# Editing a minibinder against a MerR family regulator

The target was a MerR family transcriptional regulator from Pseudomonadota, possibly a single domain of it.

Target sequence: MQIGEISQRCGITVRMLRFYEAEGLLQPHRTGSGYRDYSEADLEEAKRIKQLADAGLTVEAMHDLLPCIISPKPTFHPCDRLRARLEGEVAKLDQRLADMERSRSQIVGYLADLPVDTLVPMSQD

Starting minibinder: MSEFERKTEELLRRAERALAEGDPDRVFNILFTIIFYLLEQGEEEVFREMLREFEEADRSGEEEPEEELARRFYRRLKEKLEEIAA

Predicted structure:
């Protein structure tokens, strides 16, 4: 299939598909005329790339992850890189959760400092 | 100058040169490189905003010459980088 069809089917723009090819994440076959000819395997790889990009993974992380996902028999420790990458992403999320909890606790403290007997009447309960 | 500022300035200079040479494909590749570099540096919100803007421009159906689109997104990304540095 041509670049326009794969773009429509995977939800990645033509410009982004060209970028992913330039980064080595996609390697479509070339026709005798030099046009890109994407296979169904290329489409599945493109869909995987989109899922990883939507999840916020960098191009470097995609290089580490795609061999483990597309090729379940890794040649040399791609699963170790996958594990390390995923552990790093969990650690980033844990840090964000801790920051959010800290902010929530600060707001709760502000609420506890508000006078119960404010001048504004409150509903009964 | 921070490593972030030095690297983004170098990439922006390369993009400006590609604009002057009339090579919008190379401009877009450099701009996407900068956007993914922002993700590496923890600027996920900027990453998603810029990526969404590129995708929306492609889908809008608005006829815009590729060189004009490349120049517009170059300026847009440059402004965002200046905001981050501020």
């Amino acid at each position: 299939m041509q670049i326009g069809e794969i773009s429509q089917r995977c939800g990645i723009t033509v410009r982004m598909l060209r970028f992913y090819e330039a980064e080595g994440l996609l390697q479509p076959h070339r026709t005798g005329s030099g046009y890109r000819d994407y296979s169904e395997a290329d489409l599945e790889e493109a869909k995987r790339i989109k899922q990883l990009a939507d999840a916020g993974l960098t191009v470097e992380a995609m290089h580490d992850l795609l061999p483990c996902i597309i090729s379940p028999k890794p040649t040399f420790h791609p699963c170790d890189r996958l594990r390390a990458r995923l552990e790093g992403e969990v650690a980033k999320l844990d840090q964000r959760l801790a920051d959010m909890e800290r902010s929530r606790s600060q707001i709760v403290g502000y609420l506890a400092d508000l006078p119960v007997d404010t001048l504004v009447p409150m509903s009964q309960d | 100058m921070s490593e972030f500022e030095r690297k983004t300035e170098e990439l922006l200079r390369r993009a400006e040169r590609a604009l002057a040479e009339g090579d919008p494909d190379r401009v877009f590749n450099i701009l996407f490189t900068i956007i993914f570099y922002l993700l590496e540096q923890g600027e996920e919100e900027v990453f998603r905003e810029m990526l969404r803007e590129f995708e929306e421009a492609d889908r809008s159906g608005e006829e815009e010459p590729e060189e004009e689109l490349a120049r517009r997104f170059y300026r847009r990304l440059k402004e965002k980088l200046e905001e981050i540095a501020a």

Nothing here was measured experimentally; all structures and binding effects are computational predictions.

## Variant 1: Lys25 and Arg69

With lysine in place of the binder's Asp25 and arginine in place of Leu69, the variant was predicted to fall far short of the starting design, which remained the baseline. No reliable pose emerged. Asp25, on helix 2, had formed a salt bridge with target Arg18, and Leu69, on helix 4, had grazed target Arg15. Either new positive charge could have repelled these arginines.

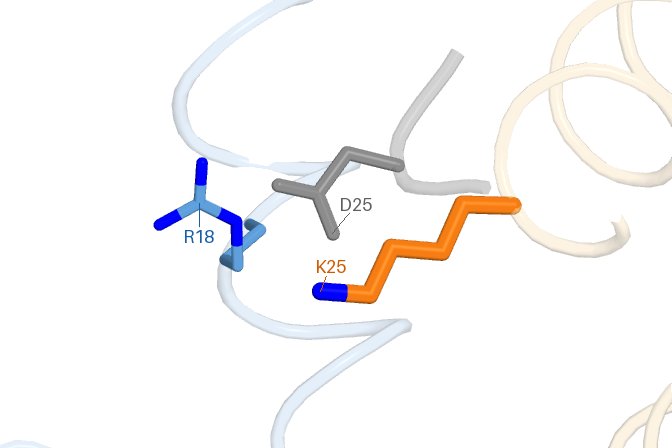
Lysine in place of Asp25 near target Arg18, with the old side chain gray, the new one orange and target residues blue. These views use one predicted model apiece and draw its polar contacts as dashes; the text follows the consensus of the predictions, so the two can differ.

## Variant 2: Trp36

Predicted binding with tryptophan in place of the binder's Phe36 was stronger, and this became the baseline. From helix 2, phenylalanine had packed against target Met16, Phe19, Tyr20 and Val59. Tryptophan gave up Met16 but added Ala53, Thr58 and Met62, suggesting that its larger ring filled this mostly hydrophobic patch better.

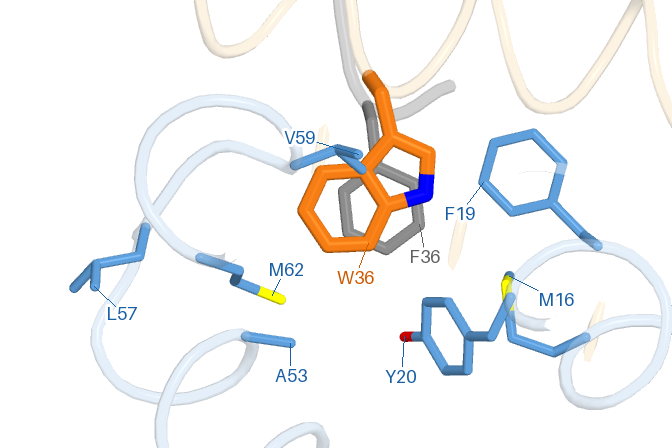
Tryptophan in place of Phe36, among target residues including Phe19, Tyr20, Val59 and Met62.

## Variant 3: Asp29 and Tyr32

With aspartate in place of Asn29 and tyrosine in place of Phe32, both on binder helix 2, computed affinity turned out lower, and neither edit was kept. Tyrosine retained phenylalanine's contacts with target Arg15, Met16 and Phe19. Aspartate only brushed Phe19, against which asparagine had packed. A negative charge may suit that aromatic face poorly, though the paired edits left the cause open.

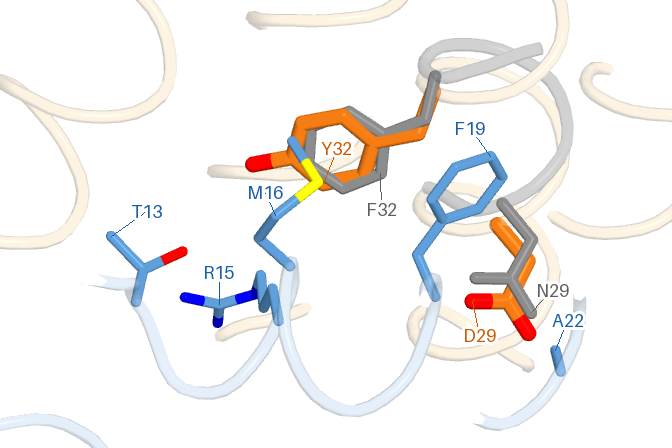
Aspartate in place of Asn29 and tyrosine in place of Phe32, near target Arg15, Met16 and Phe19.

## Variant 4: Gly48 and Tyr58

Glycine in place of Arg48 and tyrosine in place of Asp58, both on binder helix 3, gave a much worse predicted binder and were discarded. The model found no dependable pose. Arg48 had hydrogen-bonded to the backbone of target Asp54, while Asp58 had hydrogen-bonded to target Thr13 and paired with Arg15. Both charges were removed, and glycine may also have loosened the helix.

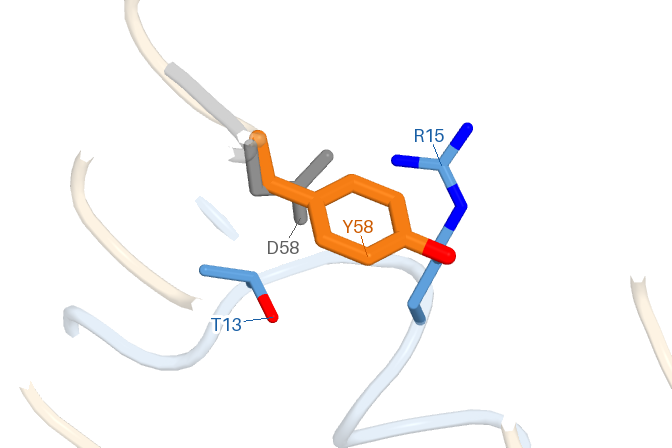
Tyrosine in place of Asp58 near target Thr13 and Arg15, with the variant laid onto the baseline pose.

## Variant 5: Arg39

With arginine in place of the binder's Leu39, modelled binding was stronger than for the baseline, and the edit was carried forward. Leucine, on helix 2, had rested against target Thr58. Arginine packed against both Gly56 and Thr58 and hydrogen-bonded to the backbone of Ala53 and Leu57. Its long side chain probably suited the carbonyl oxygens exposed where a target helix gives way to a loop. Elsewhere, binder Trp36 gained contact with target Met16, and binder Arg48 lost its hydrogen bond.

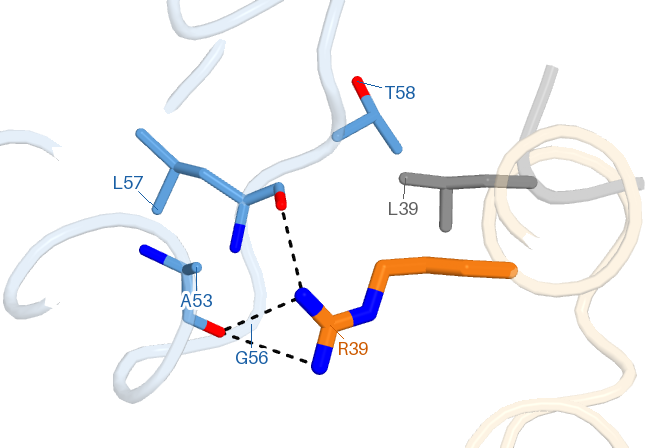
Arginine in place of Leu39, beside target Ala53, Gly56, Leu57 and Thr58.

## Variant 6: Asn39

Asparagine in place of the binder's Arg39 was predicted to underperform the baseline badly, so arginine stayed. No trustworthy pose was found. Asparagine can donate hydrogen bonds, but it was probably too short to reach the backbone of target Ala53 and Leu57.

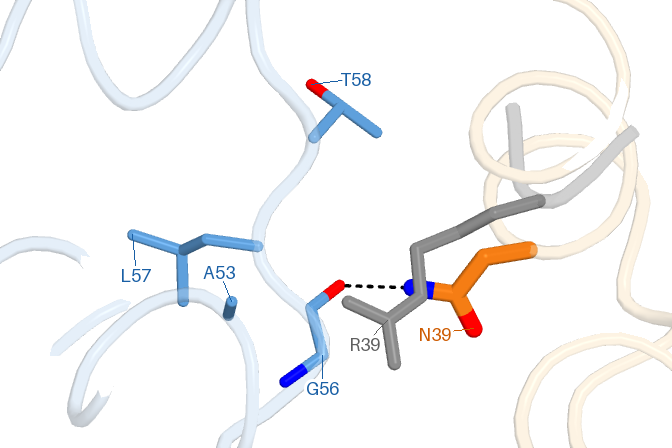
Asparagine in place of Arg39, near target Ala53, Gly56, Leu57 and Thr58.

## Variant 7: Tyr32

Expected binding with tyrosine alone in place of the binder's Phe32 was about the same, and phenylalanine was retained. Both rings packed against target Arg15, Met16 and Phe19, so the hydroxyl seemed to add little. This pointed to Asp29 as the likelier problem in variant 3, although the baseline had since changed.

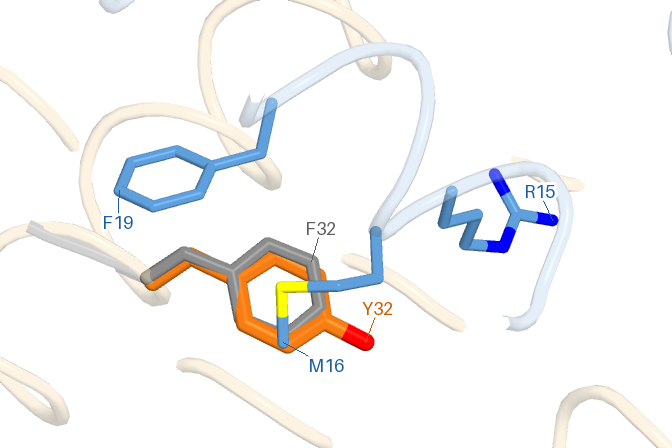
Tyrosine in place of Phe32, against target Arg15, Met16 and Phe19.

## Variant 8: Glu58

With glutamate in place of the binder's Asp58, computed affinity was essentially unchanged, and the baseline stood. Aspartate had packed against target Arg15 and formed a salt bridge with it. Glutamate kept the bridge, moved its packing to Thr13 and Val14, and hydrogen-bonded to the Val14 backbone. The shared charge apparently mattered more than the extra reach.

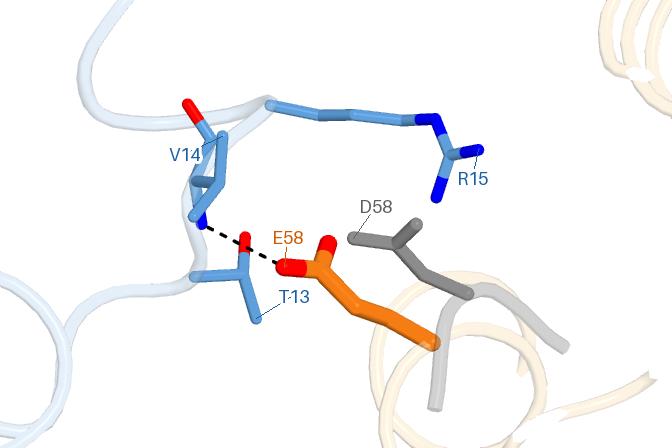
Glutamate in place of Asp58, beside target Thr13, Val14 and Arg15.

## Variant 9: Val28 and Glu58

Valine in place of the binder's Phe28, together with glutamate in place of Asp58, made a better predicted binder, and both entered the baseline. Valine, on helix 2, packed against target Arg15 as phenylalanine had. Glutamate made the contacts seen in variant 8, plus a hydrogen bond to the Arg15 backbone. Binder Phe54 and Leu69 now also packed against Arg15, while Trp36 lost contact with target Ala53.

Because glutamate alone had been neutral, the gain appeared to need valine, by itself or in combination. Removing a bulky ring may have let the binder close more snugly around Arg15.

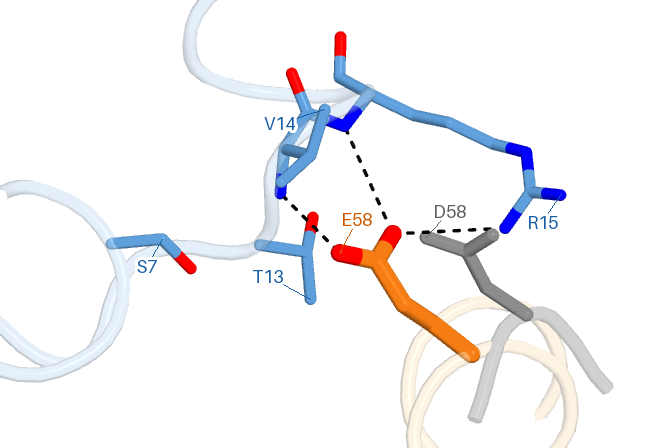
Glutamate in place of Asp58, with target Ser7, Thr13, Val14 and Arg15.

## Variant 10: Ile58

With isoleucine in place of the binder's Glu58, modelled binding was far weaker than for the baseline, and the edit was dropped. The complex could not be placed reliably. A hydrocarbon side chain could supply neither the salt bridge to target Arg15 nor the backbone hydrogen bonds, which probably explained the loss.

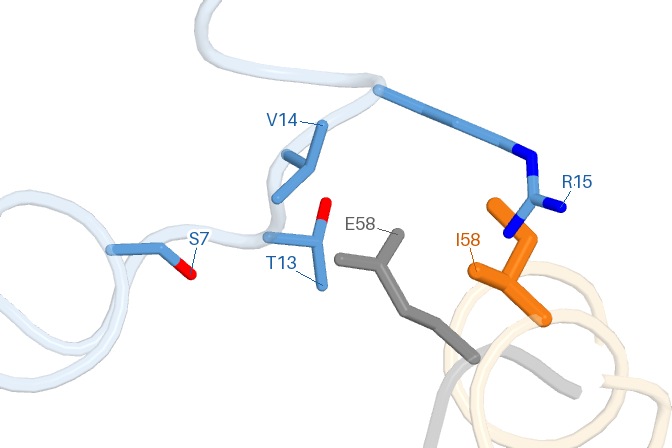
Isoleucine in place of Glu58 near target Thr13, Val14 and Arg15, laid onto the baseline pose.

## Variant 11: Phe48

Phenylalanine in place of the binder's Arg48 ranked far below the baseline in predicted binding and was rejected. No convincing pose emerged. Arginine had by now only grazed target Asp54, so contacts did not explain so large a drop, though its positive charge may have helped near that acid.

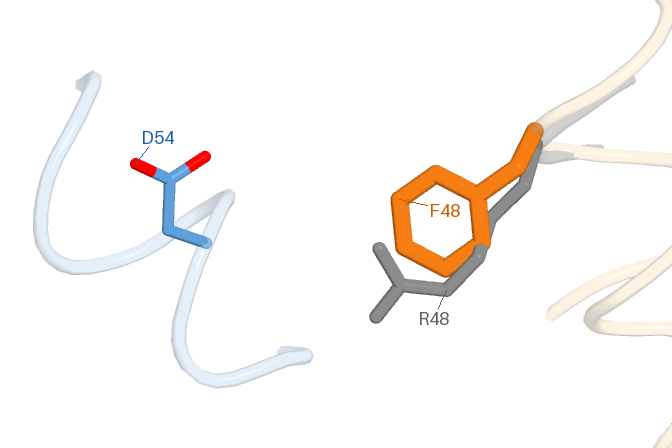
Phenylalanine in place of Arg48, near target Asp54.

## Variant 12: Asp44

Computed binding with aspartate in place of the binder's Glu44 was much weaker, so glutamate stayed. Glu44, on helix 3, had only skimmed target Arg96, and aspartate made no lasting contact. Binder Leu69 also lost its packing against target Arg15. These small differences did not account for the size of the effect.

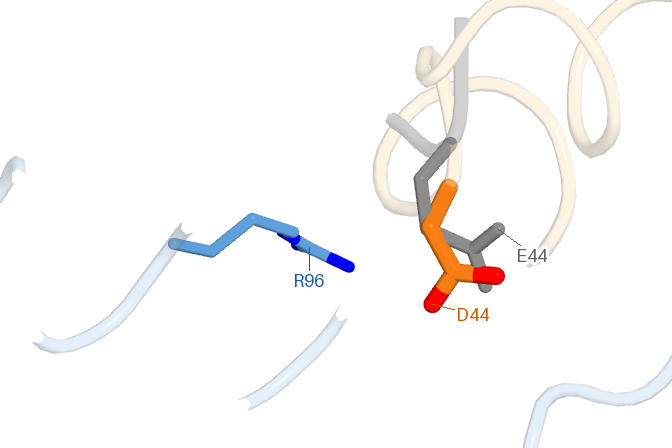
Aspartate in place of Glu44, near target Arg96.

## Variant 13: Met39

With methionine in place of the binder's Arg39, predicted affinity turned out far lower, and the baseline was unchanged. No credible pose was obtained. Methionine is long and flexible but cannot donate hydrogen bonds to target Ala53 and Leu57, suggesting that reach alone was insufficient.

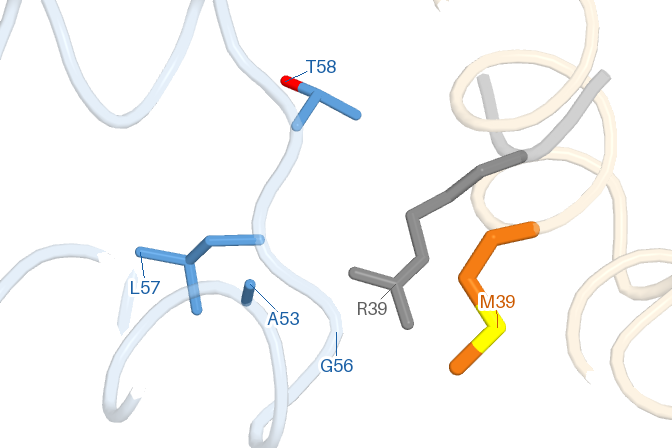
Methionine in place of Arg39, near target Ala53, Gly56, Leu57 and Thr58.

## Variant 14: Asn25 and Ala69

Asparagine in place of the binder's Asp25 and alanine in place of Leu69 gave a far poorer predicted binder, and neither was kept. The pose was uncertain. Asparagine lacked the charge that had paired with target Arg18, and alanine lacked the bulk that had met target Arg15. As in variant 1, the two effects could not be separated.

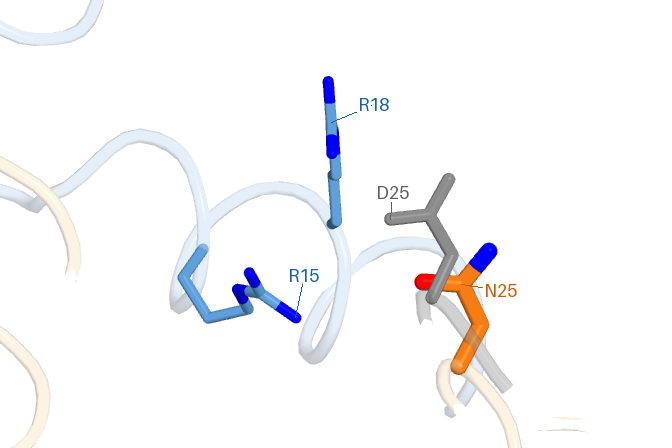
Asparagine in place of Asp25, near target Arg15 and Arg18.

## Variant 15: Pro44

With proline in place of the binder's Glu44, expected binding was much weaker than for the baseline, which was retained. No reliable pose appeared. The faint contact with target Arg96 again explained little. Proline and aspartate both favor helices less than glutamate does, so both may have disturbed helix 3.

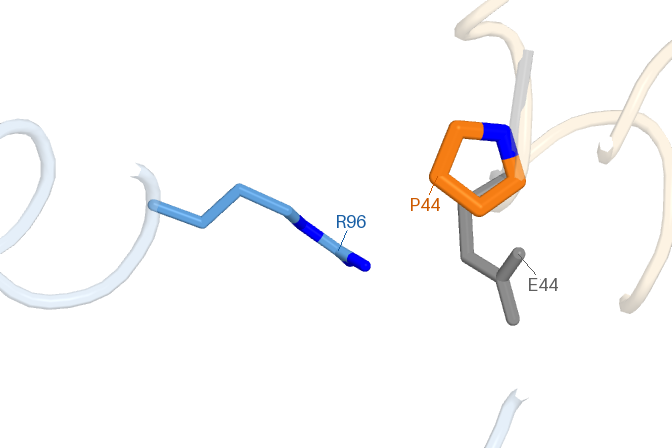
Proline in place of Glu44 near target Arg96, laid onto the baseline pose.

## Variant 16: Arg66

Arginine in place of the binder's Glu66 was predicted to underperform the baseline by a wide margin and was set aside. The model settled on no firm pose. Glu66, on helix 4, had formed a salt bridge with target Arg15, and reversing the charge probably turned attraction into repulsion.

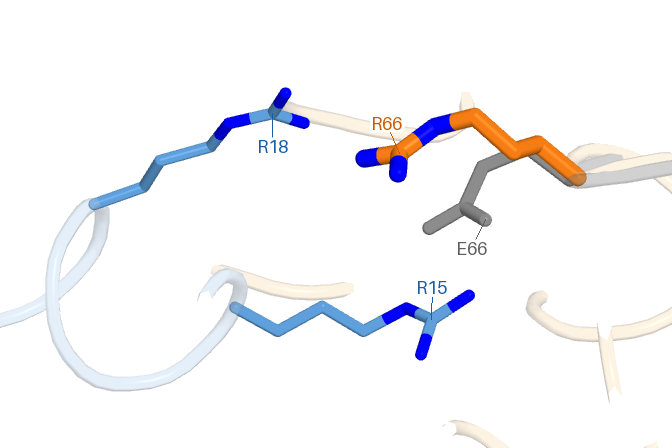
Arginine in place of Glu66 near target Arg15 and Arg18, laid onto the baseline pose.

## Variant 17: Lys58

Modelled binding with lysine in place of the binder's Glu58 was far weaker, and glutamate stayed. No dependable pose was found. Lysine brought a positive charge toward target Arg15 and could not accept hydrogen bonds from the Val14 and Arg15 backbone, reinforcing the inference that this position needed an acid.

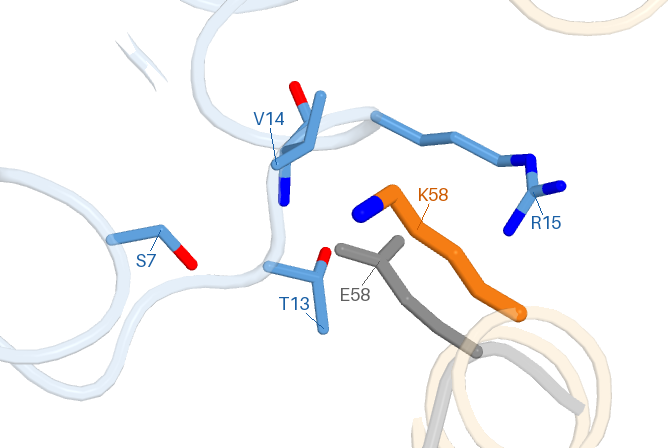
Lysine in place of Glu58 near target Thr13, Val14 and Arg15, laid onto the baseline pose.

## Variant 18: Val39

With valine in place of the binder's Arg39, computed affinity turned out much lower, and the edit was discarded. The pose was unresolved. Valine is short and nonpolar, and like asparagine and methionine it presumably could not reproduce arginine's hydrogen bonds to the target backbone.

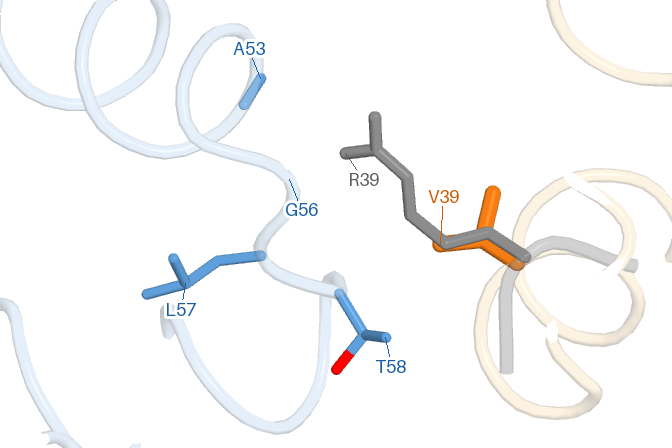
Valine in place of Arg39 near target Ala53, Gly56, Leu57 and Thr58, laid onto the baseline pose.

## Variant 19: Asp36 and Pro58

Aspartate in place of the binder's Trp36 and proline in place of Glu58 produced a much worse predicted binder, leaving the baseline intact. The binder adopted a different pose. Where tryptophan had covered the hydrophobic patch, aspartate instead formed salt bridges with target Arg18 and Arg36, and proline merely grazed target Arg15. The new charge pairs apparently could not make up for losing both anchors.

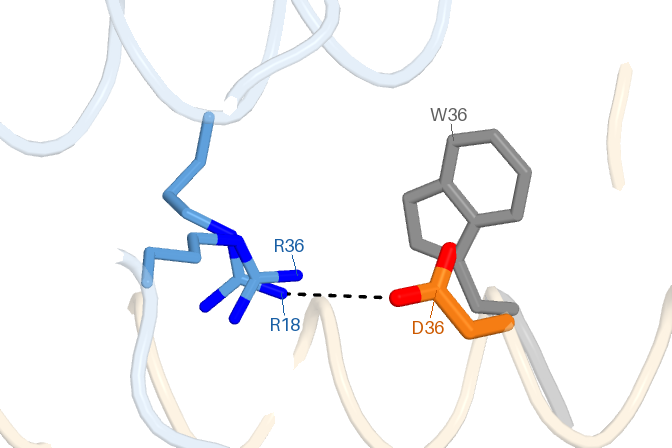
Aspartate in place of Trp36 near target Arg18 and Arg36, with the old binder laid onto the new pose.

## What the predictions favor

The best design was variant 9, carrying Val28, Trp36, Arg39 and Glu58. It was predicted to bind far better than the starting design, with a confidently modelled interface.

Final sequence: MSEFERKTEELLRRAERALAEGDPDRVVNILFTIIWYLREQGEEEVFREMLREFEEAERSGEEEPEEELARRFYRRLKEKLEEIAA

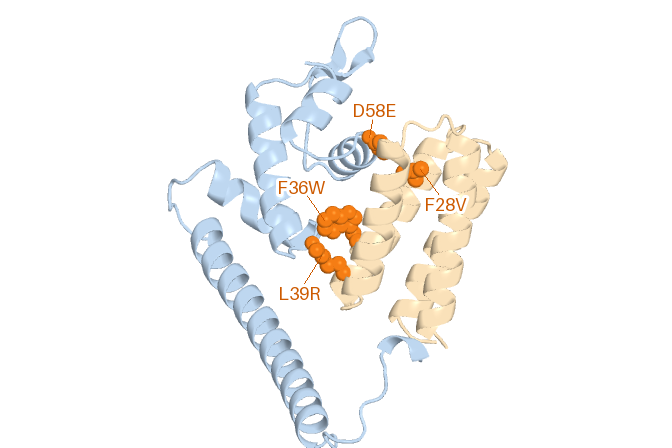
The whole final complex, with the target pale blue, the binder pale orange and side chains that differ from the start as orange spheres.

On binder helix 2, the predictions favored a large aromatic at position 36, with tryptophan covering target Met16, Phe19, Tyr20, Thr58, Val59 and Met62. Position 32 accepted phenylalanine or tyrosine. At position 39, arginine, which hydrogen-bonded to the backbone of target Ala53 and Leu57, did better than leucine, asparagine, methionine or valine.

Around target Arg15 and Arg18, the predictions favored acids: glutamate or aspartate at binder position 58, glutamate at 66 and, on evidence from paired edits only, aspartate at 25. Binder Val28, Phe54 and Leu69 supplied packing around Arg15, with valine tested only alongside Glu58.

The predictions argued against positive charge facing those arginines, against removing the acid at binder position 58, and tentatively against aspartate at 29. They also favored leaving binder Glu44 and Arg48 alone, since every replacement tried fared far worse despite their sparse contacts with the target.